# Nanobody design against a DUF1841 family protein from Fodinibius

The nanobody covers a surface where several helices of this Fodinibius DUF1841 family protein meet neighboring loops and the end of the chain. All structures and binding effects described here are predicted by computation, not measured.

Target sequence: MSNVNPNIAIMITSYNPLQPPDPEEWIALDESERIELVLAYHTQSESDIPNVYLHSTIHAVVEYQIAEGEKYPVKETLERLMQEGLDRHEAIHAIGSILIKYLWEVGSETNDAGDFTNDYFEEVSQLTAQKWFDEFG

Starting nanobody: QVKLEESGGGLVQAGGSLRLSCAASGRISSIDIAGWFRQTPGKERELVAAIVWGSGSTHYADSVKGRFTISRDNAKSTVYLQMNSLKPEDTAVYYCAARGYMGPWKYWGPGTQVTVSS

Structure prediction before any mutation:
Amino acid sequence: MSNVNPNIAIMITSYNPLQPPDPEEWIALDESERIELVLAYHTQSESDIPNVYLHSTIHAVVEYQIAEGEKYPVKETLERLMQEGLDRHEAIHAIGSILIKYLWEVGSETNDAGDFTNDYFEEVSQLTAQKWFDEFG
Amino acid sequence: QVKLEESGGGLVQAGGSLRLSCAASGRISSIDIAGWFRQTPGKERELVAAIVWGSGSTHYADSVKGRFTISRDNAKSTVYLQMNSLKPEDTAVYYCAARGYMGPWKYWGPGTQVTVSS
Repeated sequence: MSNVNPNIAIMITSYNPLQPPDPEEWIALDESERIELVLAYHTQSESDIPNVYLHSTIHAVVEYQIAEGEKYPVKETLERLMQEGLDRHEAIHAIGSILIKYLWEVGSETNDAGDFTNDYFEEVSQLTAQKWFDEFG
Repeated sequence: QVKLEESGGGLVQAGGSLRLSCAASGRISSIDIAGWFRQTPGKERELVAAIVWGSGSTHYADSVKGRFTISRDNAKSTVYLQMNSLKPEDTAVYYCAARGYMGPWKYWGPGTQVTVSS
């Protein structure tokens, strides 16, 4: 059943975006388990989120990137956004908005997936609270 | 599709108060964050205040902290901006705006004029 690493005790039983999960435990979960934990949070706290599964998937992916630490620029950006006044949940939303944009562009006949990955992380590394609040459609 | 409509603008003396309202209709469940922007002629719109619809968390521009309060009434699908201790520099067109989950400010009202006389 679960993807348990025998060298990592998994203590996570619930998810709250305002309190980071233990990074080693988060990484040790299967992707579907991370998504289900985030989904449980949003189902209980926000009854009217459209497409709550997509929303929770984006959250879970961003949380995974944060848990990987210095491997990605995502943790550093999260910390900067919080210093600039966003709470942790809002900061995840801001980073997620960039991820959604690049996932949408995969289907629009743009560059290779590798190019999107580099562009995604570059944009994340440049994100500020001001840019988030200035994002016009 | 979300429709936003502001009300409550007008002329007020410096030091006075005014309350703006923004009624939301349509796909209201798609709103994550609502807010107020303002704009004077020839300048870019600036965020005044924002509120996260579900949690009630608020954010304010430095120029209005302590003077303005954003709030929401989920039952009426309405966002309010209480503006106290008004100054002539607060004179602007005020726009209600909303953004979806992980999206940009996509929905805008037509704006309401606030004029603060000295």

Numbering runs sequentially along each chain, not by an antibody scheme. On the target, H55, I58, H93, G96, S97 and I100 form a helical patch that meets the binder's CDR3. The acidic D87 and E90 lie near CDR2, while W132, F133 and F136 offer aromatic surface to the binder's loops and framework. Each round changes the current lead, initially the starting nanobody, and is compared with it.

## Round 1: V52T

The binder's V52, in CDR2, rests against target E90. With threonine there, the design ranks higher and becomes the current lead.

T52 keeps the contact and adds a hydrogen bond to E90, while binder S57 gains one to target D87. Threonine is about valine's size, and its hydroxyl probably makes it a better neighbor for a carboxylate.

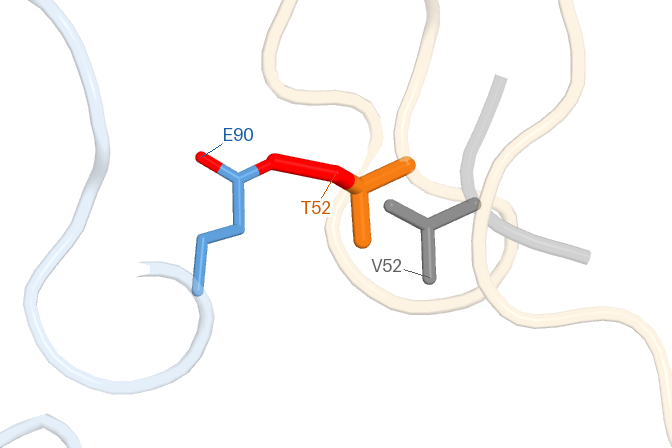
V52T beside target E90, with the old side chain in gray, the new one in orange and target residues in blue. Only one of the repeated predictions is pictured each time, with dashes for its possible hydrogen bonds; a bond that most other predictions lack is treated as absent in the text.

## Round 2: H59Y

Binder H59, in CDR2, hydrogen-bonds to target E90 and the G85 backbone and lies against L86 and F133. Predicted binding is much weaker with tyrosine.

Y59 keeps F133 but trades the other partners for target Q130, and binder D32 loses its bond to target H93. The longer side chain probably cannot fit where histidine bridges two polar groups.

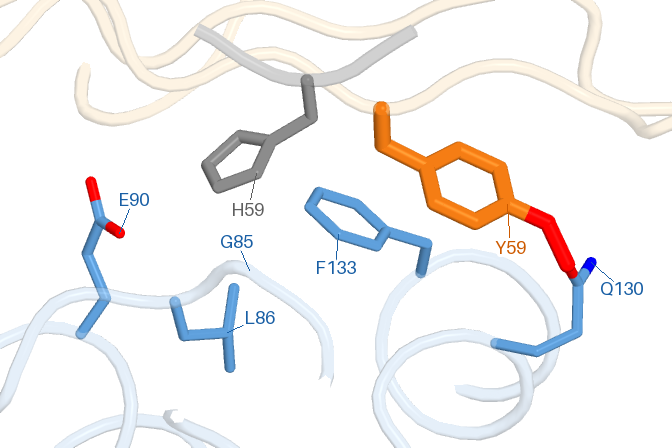
H59Y with target G85, L86, E90, Q130 and F133.

## Round 3: D32K and R99N

In the binder, D32 of CDR1 hydrogen-bonds to target H93, and R99 of CDR3 lies against target W132 and bonds to its backbone. The double change scores far below the current lead.

The binder shifts position. K32 forms a salt bridge with target E46, but N99 only grazes F136. The new charge pair apparently cannot replace the lost contacts, though neither change can be blamed alone.

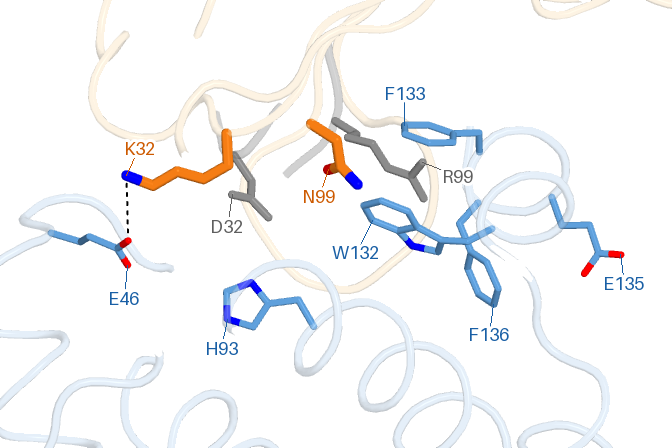
D32K and R99N with target E46, H93, W132 and F136.

## Round 4: G103D

Binder G103, in CDR3, only brushes target W132. The calculation strongly disfavors aspartate here.

D103 makes just a faint contact with target E135, and the binder's bonds to H93 and D87 disappear. Direct contacts explain little. The loop may need glycine's backbone freedom, or may tolerate an acid poorly near E135.

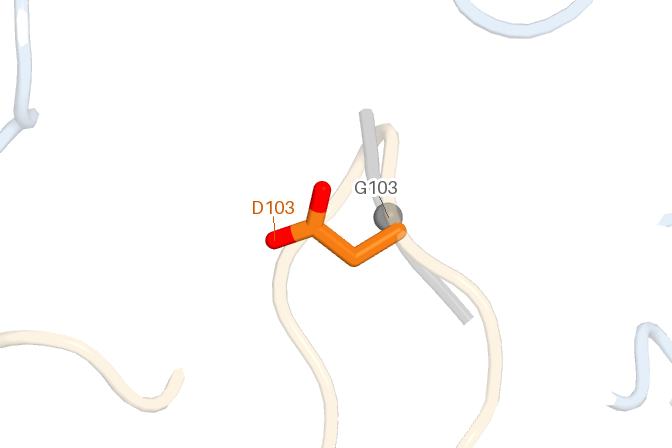
Close-up of G103D in the binder.

## Round 5: Y101F

Binder Y101, in CDR3, sits against target I49, H55 and H93. The phenylalanine variant is expected to be a much weaker binder.

Of those partners, F101 keeps only H93. The hydroxyl may help seat the ring, but tyrosine shows no hydrogen bond to the target in the current lead, so the size of the loss is not fully explained.

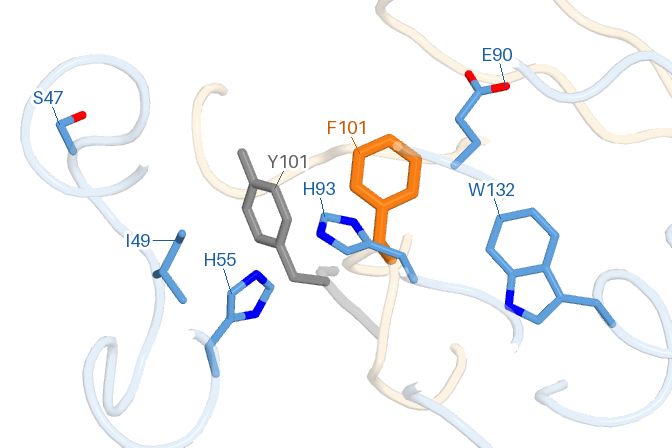
Y101F with target I49, H55 and H93.

## Round 6: D32S and Y101G

These changes replace two binder residues that meet target H93: D32, which bonds to it, and Y101, which also touches I49 and H55. The pair ranks lower.

The binder moves, S32 has no stable partner, and G101 makes only glancing contacts. Losing both side chains plausibly loosens this edge. New CDR2 bonds to target E90 may soften the loss, which is smaller than with Y101F.

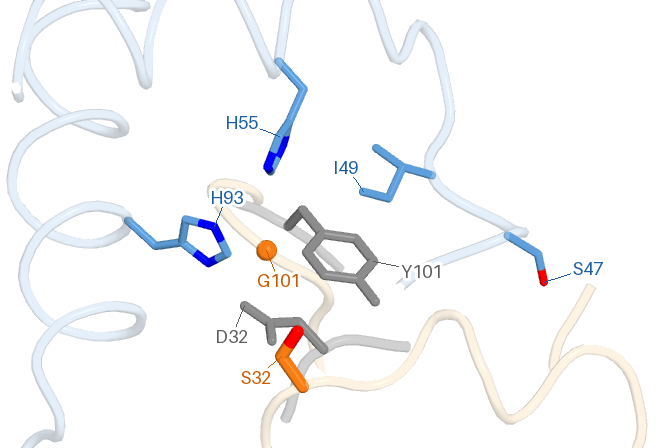
D32S and Y101G with target I49, H55 and H93.

## Round 7: R99K and P104D

In the binder's CDR3, R99 holds target W132, and P104 lies along target E135, F136 and G137. Changing both makes predicted binding far weaker.

K99 preserves the W132 contacts, whereas D104 keeps just a light touch on F136. An acid beside E135 and the chain's end is a plausible cause, but this round cannot separate the two changes.

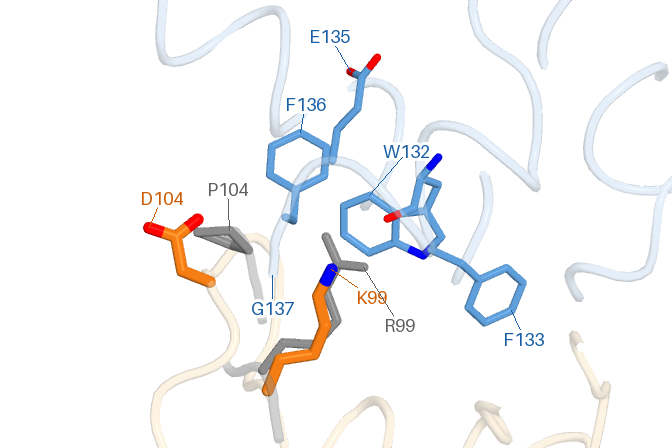
R99K and P104D with target W132, E135, F136 and G137.

## Round 8: W105H

Binder W105, in CDR3, covers target F133 and F136, bonds to the F133 backbone, and makes backbone-to-backbone bonds with E135 and G137. With histidine, the design ranks far lower.

H105 holds no lasting contact, the binder repositions, and its R99 loses the bond to target W132. The large indole probably anchors the loop in a way that a small, polar ring cannot.

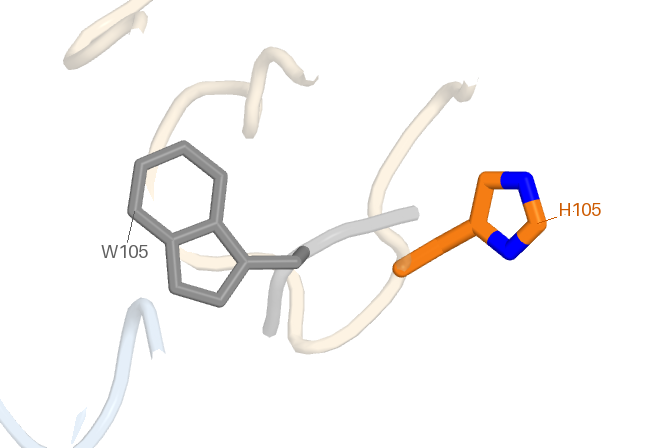
W105H, with the earlier binder superimposed on the new pose.

## Round 9: P104G

Binder P104, which lines target E135, F136 and G137, now changes alone. Glycine scores below the current lead.

G104 skims the same residues without settling against them. Proline likely supplies both contact surface and a stiffer loop.

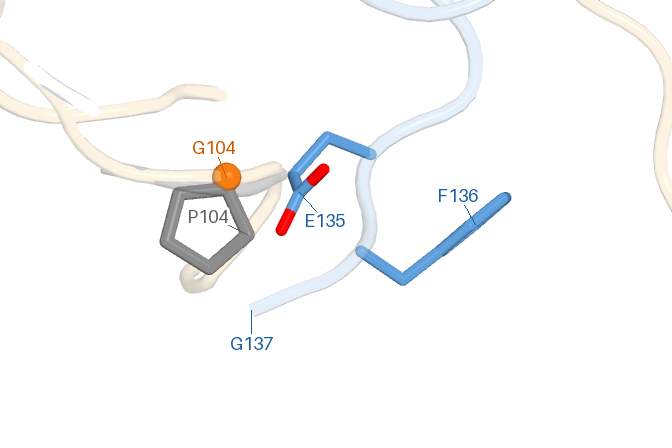
P104G with target E135, F136 and G137.

## Round 10: I33E

Binder I33, in CDR1, leans on target W132. Glutamate is heavily disfavored by the calculation.

No reliable binding arrangement emerges, so new contacts cannot be described. Burying a charge against the aromatic surface is a likely cost.

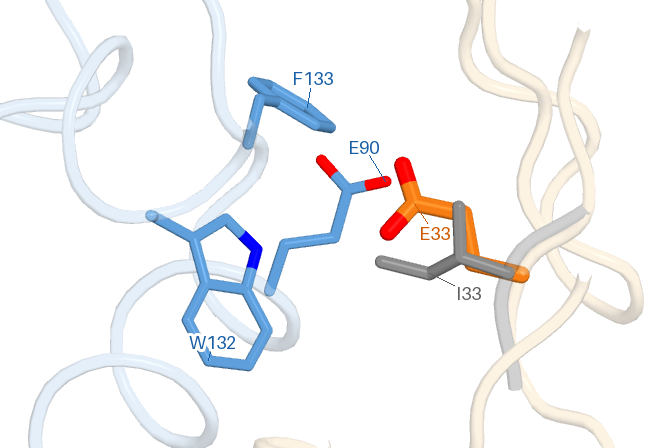
I33E, superimposed on the earlier design's pose, with target E90, W132 and F133.

## Round 11: Y101H

Histidine replaces the binder's Y101 against target I49, H55 and H93. Predicted binding is weaker.

H101 keeps I49 and H93 but loses H55, and binder S57 releases target D87. The loss is milder than with phenylalanine, suggesting that both reach and some polarity matter here.

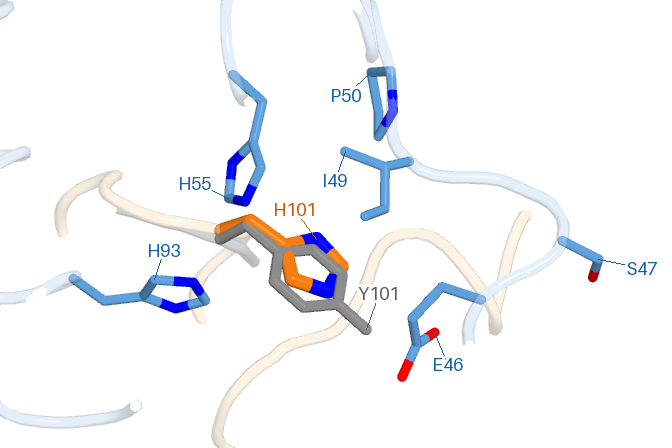
Y101H with target I49, H55 and H93.

## Round 12: I33V and R99K

Binder I33 and R99 both rest on target W132, with R99 also bonding to its backbone. This conservative pair is expected to give a weaker binder.

V33 touches W132 and F133, and K99 moves its bond to the F136 backbone. Binder D32 loses target H93, and framework residue F37 loses target F136. Smaller side chains may let the interface settle differently, though their separate effects are unknown.

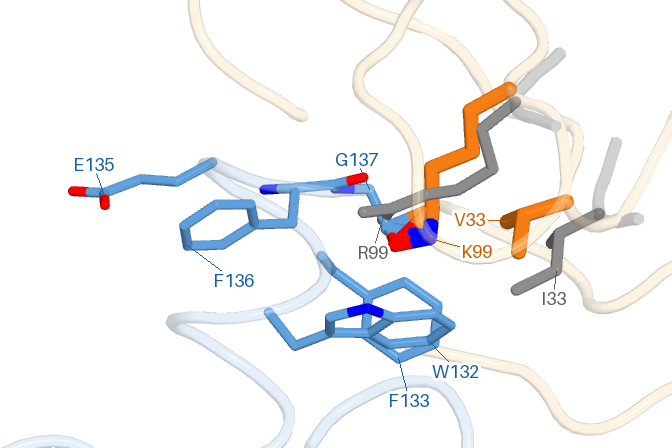
I33V and R99K with target W132, F133 and F136.

## Round 13: S57E

Binder S57, in CDR2, hydrogen-bonds to target D87. The glutamate variant scores well below the current lead, a large drop.

E57 bonds to the D87 backbone but brings its negative charge close to both D87 and E90. Repulsion probably outweighs the bond, and binder P104 and W105 also lose contacts with the target's aromatic residues.

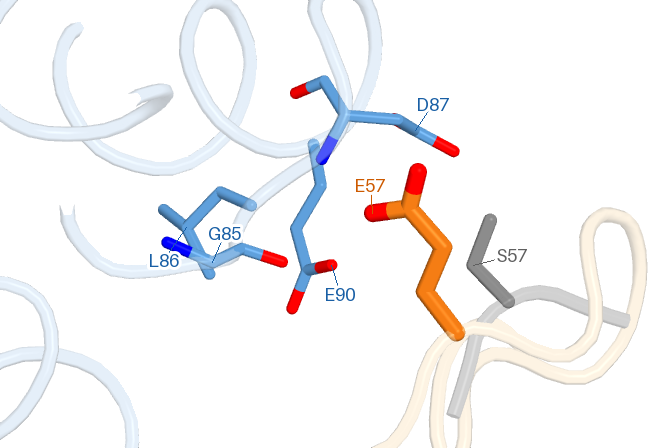
S57E with target D87 and E90.

## Round 14: Y101H and P104S

Binder Y101 touches target I49, H55 and H93, while P104 follows target E135 through G137. The combination ranks lower.

H101 loses I49, and S104 retains only G137. Reduced contact on both sides of CDR3 is a likely reason, although Y101H is already disfavored alone, leaving serine's share uncertain.

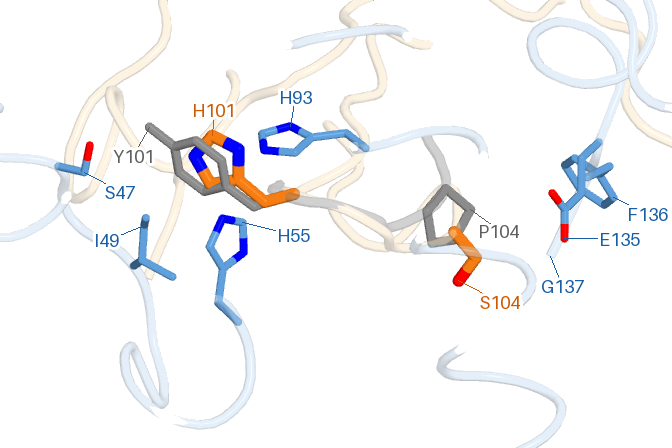
Y101H and P104S with target I49, H55, H93 and E135 through G137.

## Round 15: S57N and M102F

Binder S57 bonds to target D87, and M102 of CDR3 lies against target H55, I58, H59, H93, G96 and S97. The calculation favors this pair, and it becomes the current lead.

N57 switches to target E90, touching it and hydrogen-bonding to it. F102 gives up target H59 and reaches I100, while binder S29 gains a bond to the target's D48 backbone. A neutral amide plausibly suits the acidic patch, and a flat ring the helical surface around G96, but neither change is tested alone.

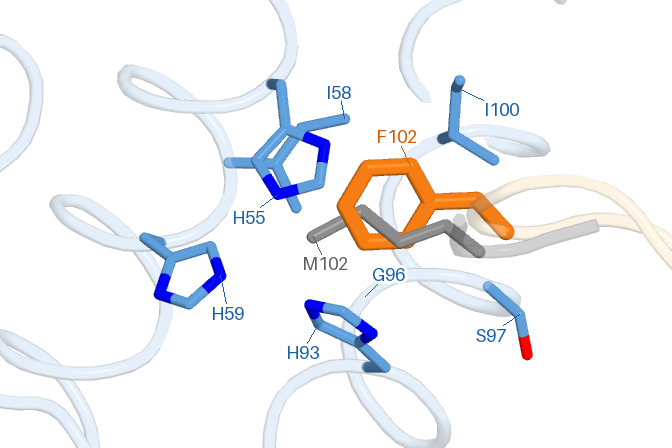
M102F with target H55, I58, H59, H93, G96, S97 and I100.

## The resulting design

The best design carries V52T, S57N and M102F. It ranks far above the starting nanobody, and its interface is predicted with confidence.

Final sequence: QVKLEESGGGLVQAGGSLRLSCAASGRISSIDIAGWFRQTPGKERELVAAITWGSGNTHYADSVKGRFTISRDNAKSTVYLQMNSLKPEDTAVYYCAARGYFGPWKYWGPGTQVTVSS

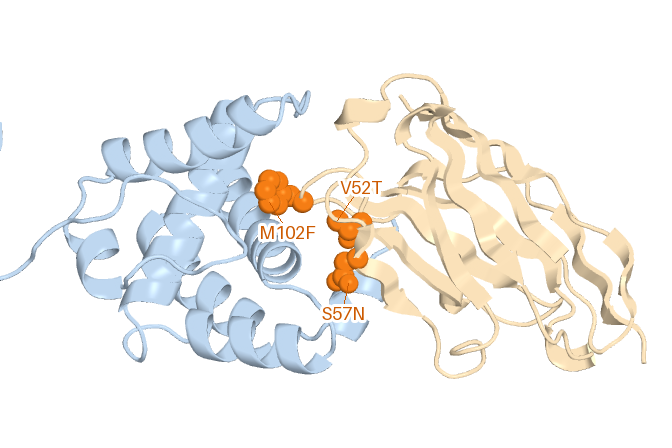
The final complex, with the target in pale blue, the binder in pale orange and side chains that differ from the start as orange spheres.

## What this target wants from a binder

Around target E90, the predictions favor neutral hydrogen-bonding side chains: binder T52, N57 and H59. Against the helical patch, they favor tyrosine at binder position 101 and a sizable nonpolar residue at 102, with D32 bonding to target H93. The support for N57, F102 and D32 comes from paired changes.

Along target W132 through G137, the predictions favor keeping binder I33, R99, P104 and especially W105, with glycine at 103. Framework residues F37, L47 and W108 also cover this aromatic surface, but remain unvaried.

The calculations argue against acids at binder positions 33, 57 and 103, and probably 104. They also disfavor tyrosine at 59 and smaller rings at 101 or 105. A new hydrogen bond or salt bridge is no sign of stronger predicted binding when it comes at the expense of these contacts.